Biochemist: What surface of the target does this nanobody cover? The target is a DUF3630 family protein from Alphaproteobacteria, possibly just one domain of it.

The target sequence is: MAVTLLPLSNGHYSLEFEPMDLPSVESAIRDHYGVPDKRQYPTSAEYRFGGCSFTFQNEWDDPCLISGSAEGDEILRNLHKALDTAN

The starting nanobody is: QVQLVESGGALVQPGGSLRLSCAASGRGFILLNMRWYRQAPGKEREWVAYIRKTSGKILYEDSVKGRFTISRDDARNTVYLQMNSLKPEDTAVYYCAANIFLEGRVYEYWGQGTQVTVSS

Predicted complex (target, then binder):
């Protein structure tokens, strides 16, 4: 599973992964934080879980989950650690 | 405001080379990816190349693989399309597009295009 945590130019983080791993990422969210609330927009979706809002984009078979806060960044670090066990 | 500006289009002979540039400018946005498209007269616009700004992941349309190379200059928010071994069928207006992240949402922006003509 090739899940990568990468910095954005604003200092927050993007969790990036392969399309085939989306079910595993969603399972990790559910297992650690509960079922996310989702809101769809034309080119992205808002995911709310762990008390934070995240932006999900998957328009180019290149999915990412973007944090806008320090708390969200920590959640993405936790998810990345949980998902980065199979190498 | 976010703007995408293409440059570098020209008239070249078959077998020639050309480099296009696309510069993103503005404030308060985060560039997520940049892409190249082209539209020949009488045809639909088609995707050519993609680059992810964070990871550098690159994708190409099959007919340009091995001839075209996308690259980036993160310091200038600029991407390039190096086009080698050009053919008359590569004649088109080339457009740059990008996804940007702004205020919790993703938006799509387009440049106005630059003309590439491959003719003897």
């Amino acid at each position: 599973m090739a899940v990568t945590l990468l910095p954005l130019s604003n200092g927050h983080y993007s969790l990036e992964f392969e399309p085939m791993d989306l079910p595993s990422v969603e399972s990790a969210i559910r297992d650690h934080y509960g079922v996310p609330d989702k809101r769809q927009y034309p080119t992205s979706a808002e995911y709310r879980f762990g008390g934070c809002s995240f932006t999900f984009q998957n328009e180019w078979d290149d999915p990412c989950l973007i944090s806008g806060s320090a708390e969200g960044d920590e959640i993405l670090r936790n998810l990345h650690k949980a998902l980065d066990t199979a190498n | 405001q976010v703007q995408l500006v293409e440059s570098g289009g020209a008239l070249v002979q078959p077998g020639g080379s050309l480099r296009l540039s696309c510069a993103a400018s503005g404030r308060g946005f985060i560039l997520l990816n940049m892409r190249w498209y082209r539209q020949a007269p009488g045809k639909e616009r088609e995707w050519v190349a993609y680059i992810r700004k964070t990871s550098g992941k690159i994708l190409y349309e099959d007919s340009v693989k091995g001839r075209f190379t996308i690259s980036r200059d993160d310091a200038r928010n600029t991407v390039y399309l190096q086009m080698n071994s050009l053919k008359p069928e590569d004649t088109a207006v080339y457009y740059c597009a990008a996804n940007i992240f702004l205020e919790g949402r993703v938006y799509e922006y387009w440049g106005q295009g630059t003309q590439v003509t491959v003719s003897s």

Structural biologist: It covers strands bearing the target's hydrophobic L6, L8 and I66, and loops where W60 sits between acidic E59 and D62. All structures and binding outcomes here are computational estimates, and none has been measured. Numbering runs sequentially along each chain, without an antibody scheme.

Biochemist: The first round makes the binder replacements R35G in CDR1 and Y107L in CDR3. R35 rests against target W60, while Y107 grazes target T43. What happens?

Structural biologist: Predicted affinity is far lower, and no reliable binding pose emerges. Glycine may leave W60 uncovered, but the two effects cannot be separated. The starting design stays.

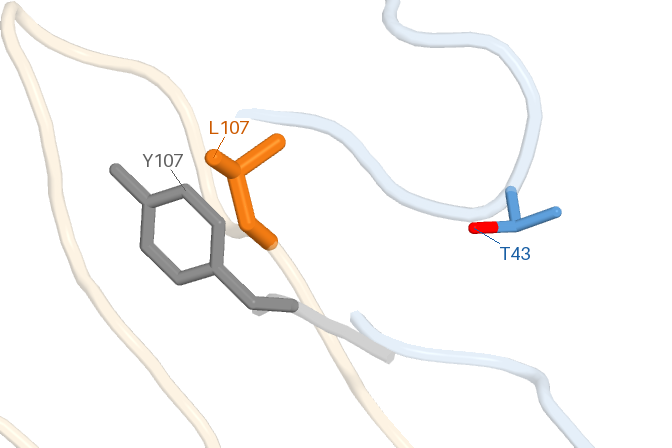
Binder Y107L near target T43, with the old side chain gray, the new one orange and target residues blue. These views use one predicted model apiece and draw its polar contacts as dashes; the text goes by what most predictions agree on, which may be fewer bonds.

Biochemist: What about T54R in CDR2? The threonine touches target L6 and hydrogen-bonds to E16.

Structural biologist: It ranks far lower, with no dependable pose. Arginine could pair with glutamate in principle, but is probably too long for this spot.

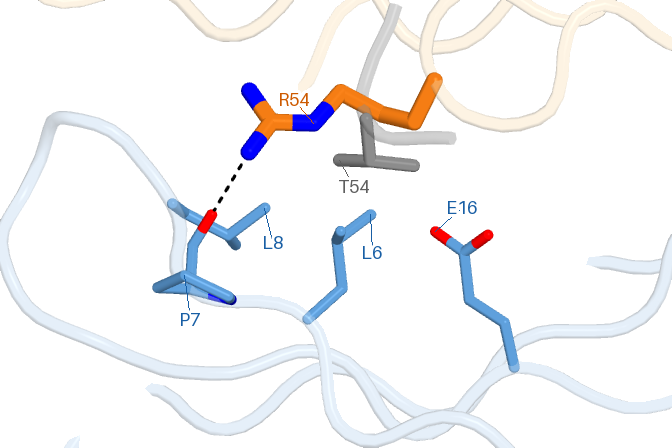
Binder T54R beside target L6, P7, L8 and E16.

Biochemist: Next come N33K in CDR1 and N99L in CDR3. N33 brushes target Q57 and W60, and N99 hydrogen-bonds to Q57.

Structural biologist: Predicted affinity is higher, making this the best design so far. K33 hydrogen-bonds to target Q57 and the backbone of E59 and D62, and lies against W60 and D62. L99 packs against target E59 and W60, and binder A97 now meets W60 too. Lysine's charged tip and leucine's nonpolar bulk plausibly suit an acidic loop carrying a tryptophan, though the credit belongs to the pair.

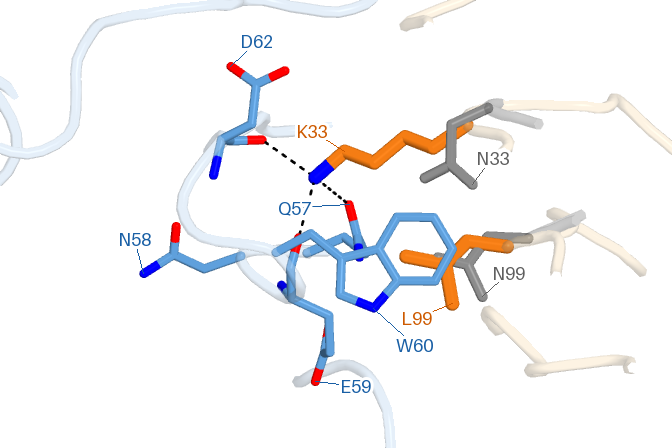
Binder N33K and N99L with target Q57, E59, W60 and D62.

Biochemist: On that design, K33S changes the lysine contacting this loop, and S55T changes a CDR2 serine that skims target L6 and E16.

Structural biologist: Together they are expected to hurt greatly. Binder T55 touches target E16, but S33 makes no lasting contact, and binder K57 loses its salt bridge to target E18. Serine is probably too short, and a new bridge from binder R35 to target E59 apparently cannot compensate.

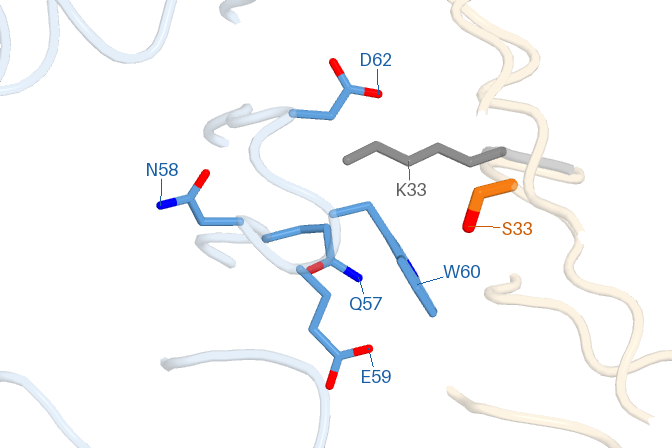
Binder K33S facing target Q57, E59, W60 and D62.

Biochemist: How do A98Y and Y107R fare in CDR3? The old residues only graze target W60 and T43, respectively.

Structural biologist: The variant ranks far lower. Neither new side chain holds a contact, and binder G104 loses its backbone hydrogen bond to target T55. One or both replacements may distort CDR3.

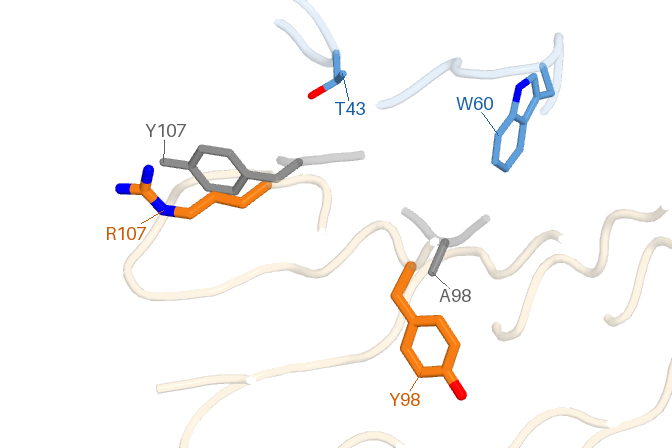
Binder A98Y and Y107R with target T43 and W60.

Biochemist: And I30L with R105P? I30 in CDR1 lies against target L8 and N10, and R105 in CDR3 against target Y41.

Structural biologist: That pair is predicted to be very harmful and yields no trustworthy pose. Proline may restrict the loop's backbone, or leucine's different branching may fit poorly.

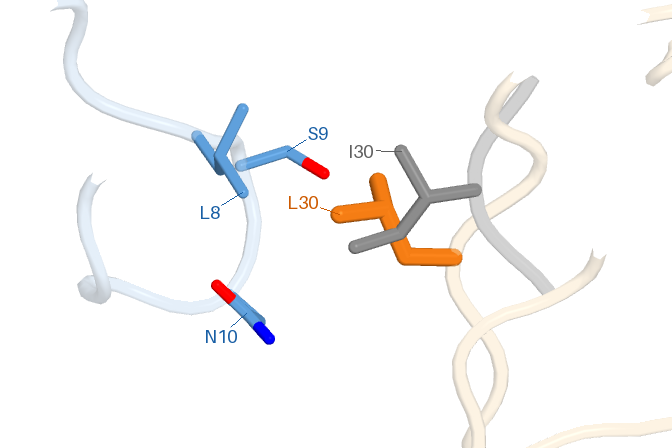
Binder I30L beside target L8, S9 and N10.

Biochemist: This round combines L99N and F101L in CDR3. L99 covers target E59 and W60, and F101 covers target T55 and I66.

Structural biologist: Predicted affinity is much lower. N99 hydrogen-bonds to E59 and L101 keeps I66, but binder positions 33, 97 and 99 all stop packing against W60. That loss may be the cost, even though binder W47 regains contact there.

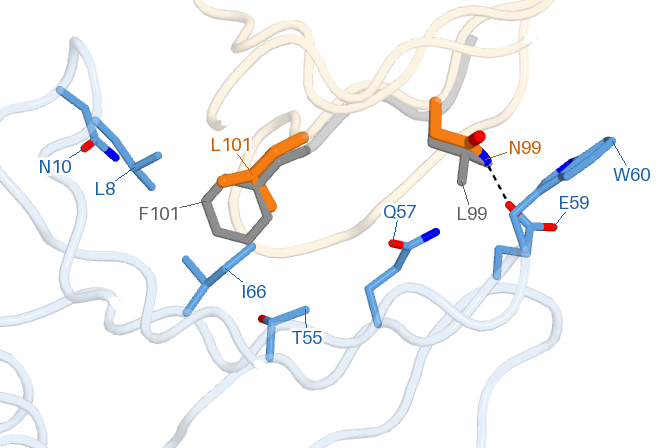
Binder L99N and F101L with target T55, E59, W60 and I66.

Biochemist: What does E108K do alone? This CDR3 glutamate has no persistent target contact.

Structural biologist: It is predicted to be harmless, ranking about the same, and is not kept. K108 forms a salt bridge with target E59, whose benefit may be offset by stripping water from the charges.

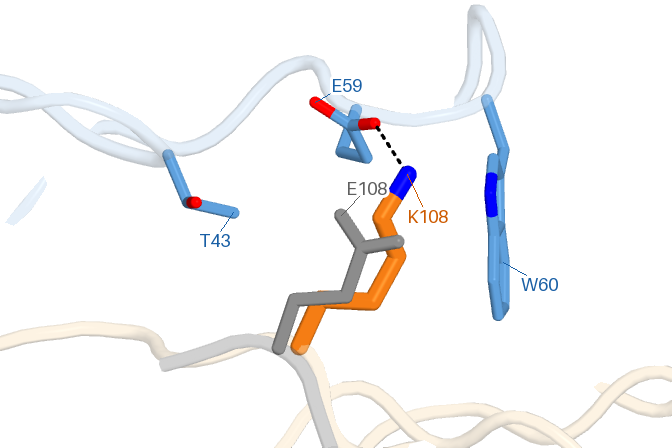
Binder E108K near target T43, E59 and W60.

Biochemist: And L32G in CDR1, where leucine sits against target I66?

Structural biologist: It ranks far lower, with no convincing bound arrangement. Glycine probably gives up hydrophobic packing and may also loosen the loop carrying binder K33.

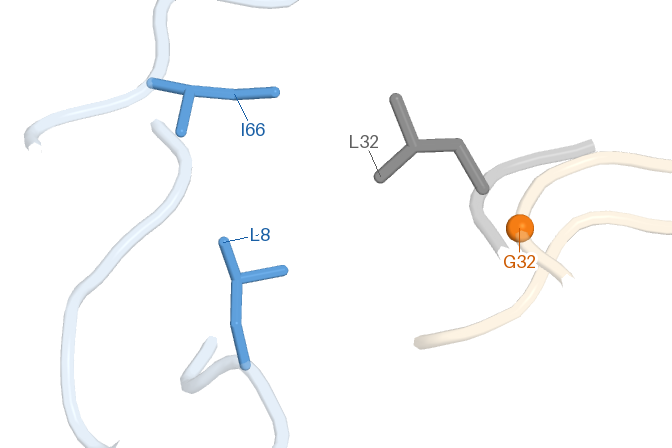
Binder L32G, laid onto the earlier design's pose, with target L8 and I66.

Biochemist: Next is R52Y in CDR2. The arginine forms salt bridges with target E16 and D62, hydrogen-bonds to the D62 backbone and touches C64.

Structural biologist: This is expected to hurt badly. Tyrosine merely rests against D62, and binder R105 loses target Y41. A neutral ring presumably cannot replace a positive charge between these acids.

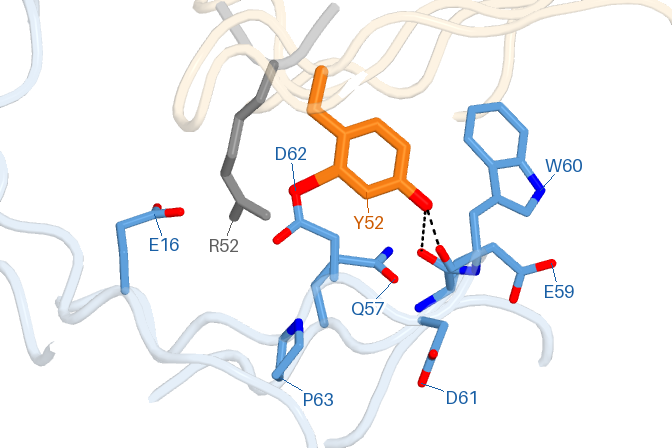
Binder R52Y among target E16, W60, D62 and P63.

Biochemist: What about K33I alone? The lysine bonds to target Q57 and the E59 and D62 backbone while leaning on W60.

Structural biologist: Predicted affinity is far lower, and the pose becomes uncertain. Isoleucine's side chain cannot make those hydrogen bonds, and its branch near the backbone may fit badly.

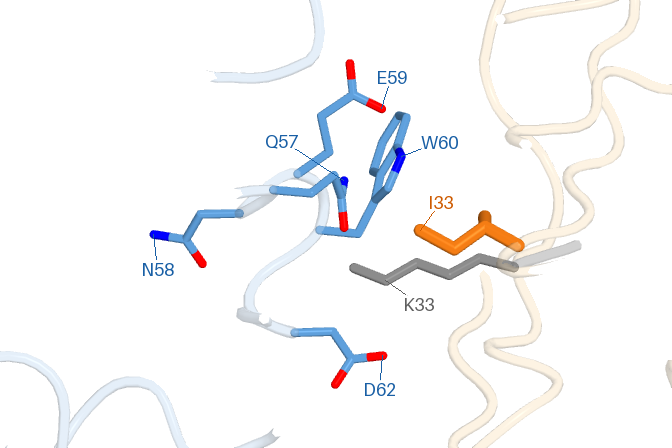
Binder K33I facing target Q57, E59, W60 and D62.

Biochemist: Now F101L comes by itself, changing the ring that touches target T55 and I66.

Structural biologist: It ranks higher and joins the best design so far. L101 keeps only I66, while binder R105 gains a hydrogen bond to target Y41 and approaches the like-charged R39. The smaller side chain may let CDR3 settle better. This also points to L99N as the likely problem in the earlier pairing.

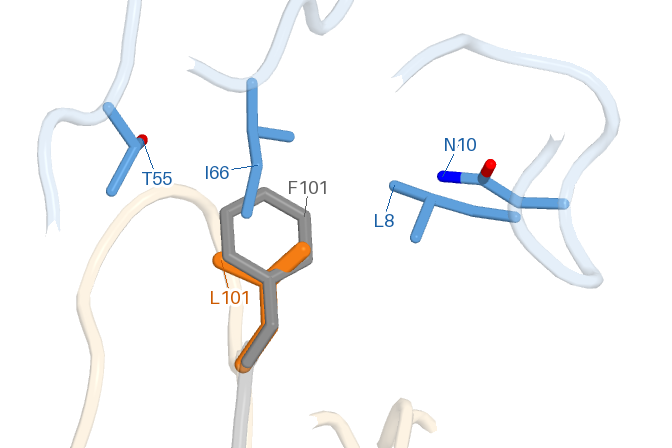
Binder F101L with target L8, N10, T55 and I66.

Biochemist: From there, how does G104N do? This CDR3 glycine makes a backbone hydrogen bond with target T55.

Structural biologist: Predicted affinity is essentially unchanged, and glycine stays. Asparagine preserves the bond, presumably because it needs no particular side chain. Binder R105 loses both its Y41 hydrogen bond and its closeness to target R39, changes that may cancel.

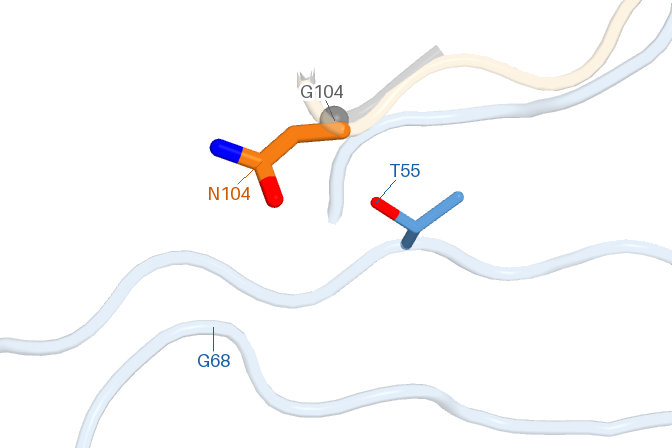
Binder G104N near target T55 and G68.

Biochemist: Then L31I comes with L99N. L31 in CDR1 has no stable target contact, while L99 lies on target E59 and W60.

Structural biologist: The combination ranks far lower. I31 also holds no contact. N99 again bonds to E59, and binder positions 33, 97 and 99 again lose their W60 packing. The repetition suggests leucine supports that cluster, although L99N is not isolated here either.

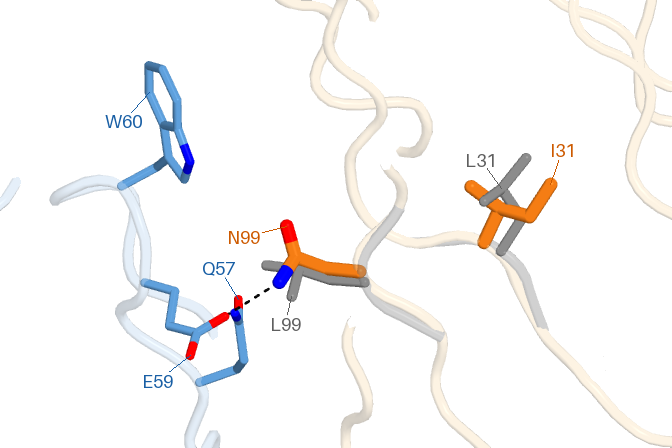
Binder L31I and L99N with target Q57, E59 and W60.

Biochemist: What about K53I with E108K? K53 in CDR2 makes no consistent contact, and E108 now brushes target T43 and W60.

Structural biologist: The pair is predicted to be helpful, and both enter the best design so far. K108 packs against target E59 and forms a salt bridge with it, while I53 has no regular partner. Charge pairing is a plausible contributor, but E108K alone is neutral on the earlier design, so the contacts do not fully explain the gain.

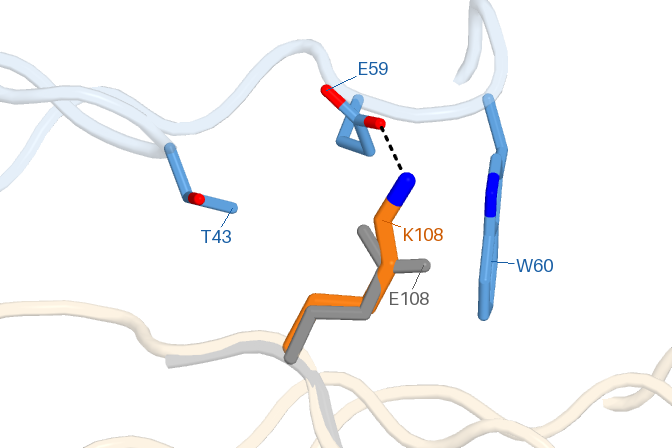
Binder E108K beside target T43, E59 and W60.

Biochemist: Next are K33L and R35Q in CDR1. Both old residues touch target W60, and K33 also bonds to Q57 and the loop backbone.

Structural biologist: Predicted affinity is lower. Both new residues still reach W60, and L33 touches target D62, but the lysine's hydrogen bonds vanish, as does binder K57's salt bridge to D62. Packing alone seems an incomplete substitute.

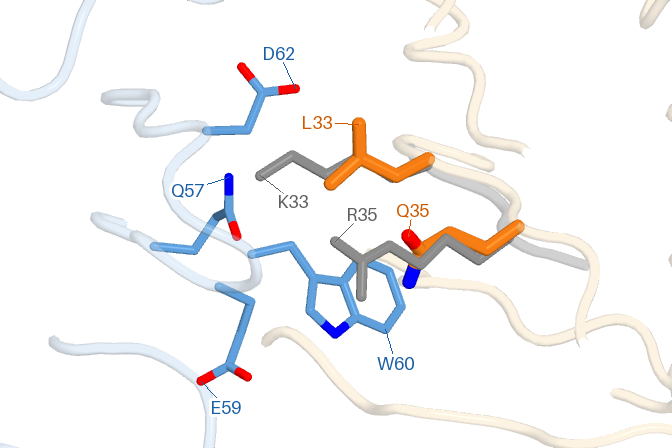
Binder K33L and R35Q with target Q57, E59, W60 and D62.

Biochemist: And V106Q in CDR3? Valine nestles against target S44 and Q57, with a backbone hydrogen bond to S44.

Structural biologist: It is predicted to be strongly harmful, leaving no reliable pose. Longer, polar glutamine probably fits poorly where compact valine sits close to the target.

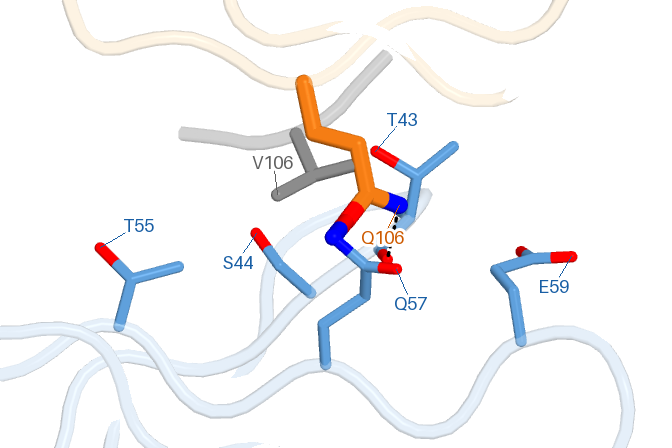
Binder V106Q near target T43, S44 and Q57.

Biochemist: How about R35Y with R52S? R35 touches target W60, while R52 bridges target E16 and D62 and bonds to the D62 and P63 backbone.

Structural biologist: That ranks far lower. Y35 retains W60, but S52 hardly reaches D62, and binder K57 loses its bridge there too. Given R52Y, losing arginine 52 is the likelier cause, though Y35 may contribute.

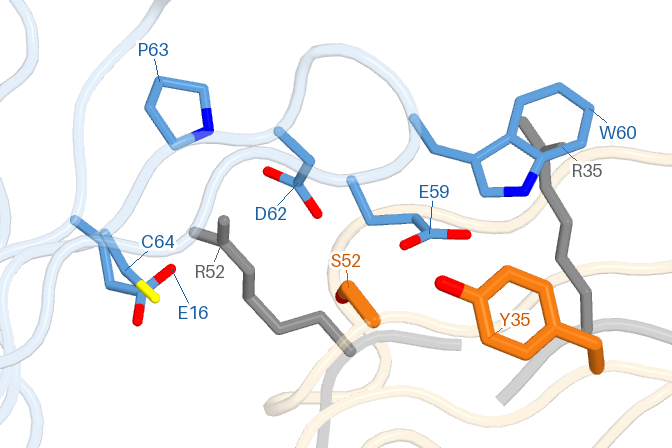
Binder R35Y and R52S with target E16, W60, D62 and P63.

Biochemist: Which design is best overall?

Structural biologist: The one carrying N33K, K53I, N99L, F101L and E108K. Its predicted affinity is far higher than the starting design's, and its interface is modelled with confidence.

Its sequence is: QVQLVESGGALVQPGGSLRLSCAASGRGFILLKMRWYRQAPGKEREWVAYIRITSGKILYEDSVKGRFTISRDDARNTVYLQMNSLKPEDTAVYYCAALILLEGRVYKYWGQGTQVTVSS

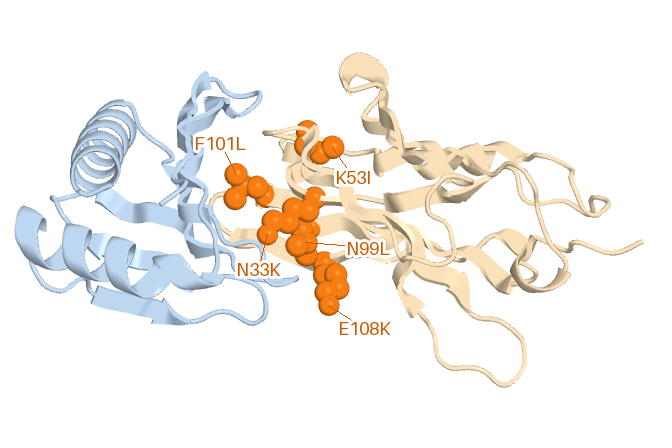
The final complex, with the target pale blue, the binder pale orange and side chains that differ from the start as orange spheres.

Biochemist: So what does this target want from a binder?

Structural biologist: The predictions favor positive, hydrogen-bonding side chains at its acidic surface, especially binder R52 between target E16 and D62, and binder K33 against the loop around W60. Binder K57 and K108 add salt bridges of less certain value.

They also favor well-fitted nonpolar residues: binder L99 on target W60, binder L32 and L101 on target I66, and binder V106 by target S44 and Q57. Larger is not always better, since leucine outranks phenylalanine at binder position 101 and threonine outranks arginine at 54.

In the binder, they argue against removing the charge at 33 or 52, stripping the side chain from 32, lengthening 54, or putting a polar amide at 106 and probably 99. Changes at 30, 35, 98, 105 and 107 rank lower only as parts of pairs, so their individual preferences remain open.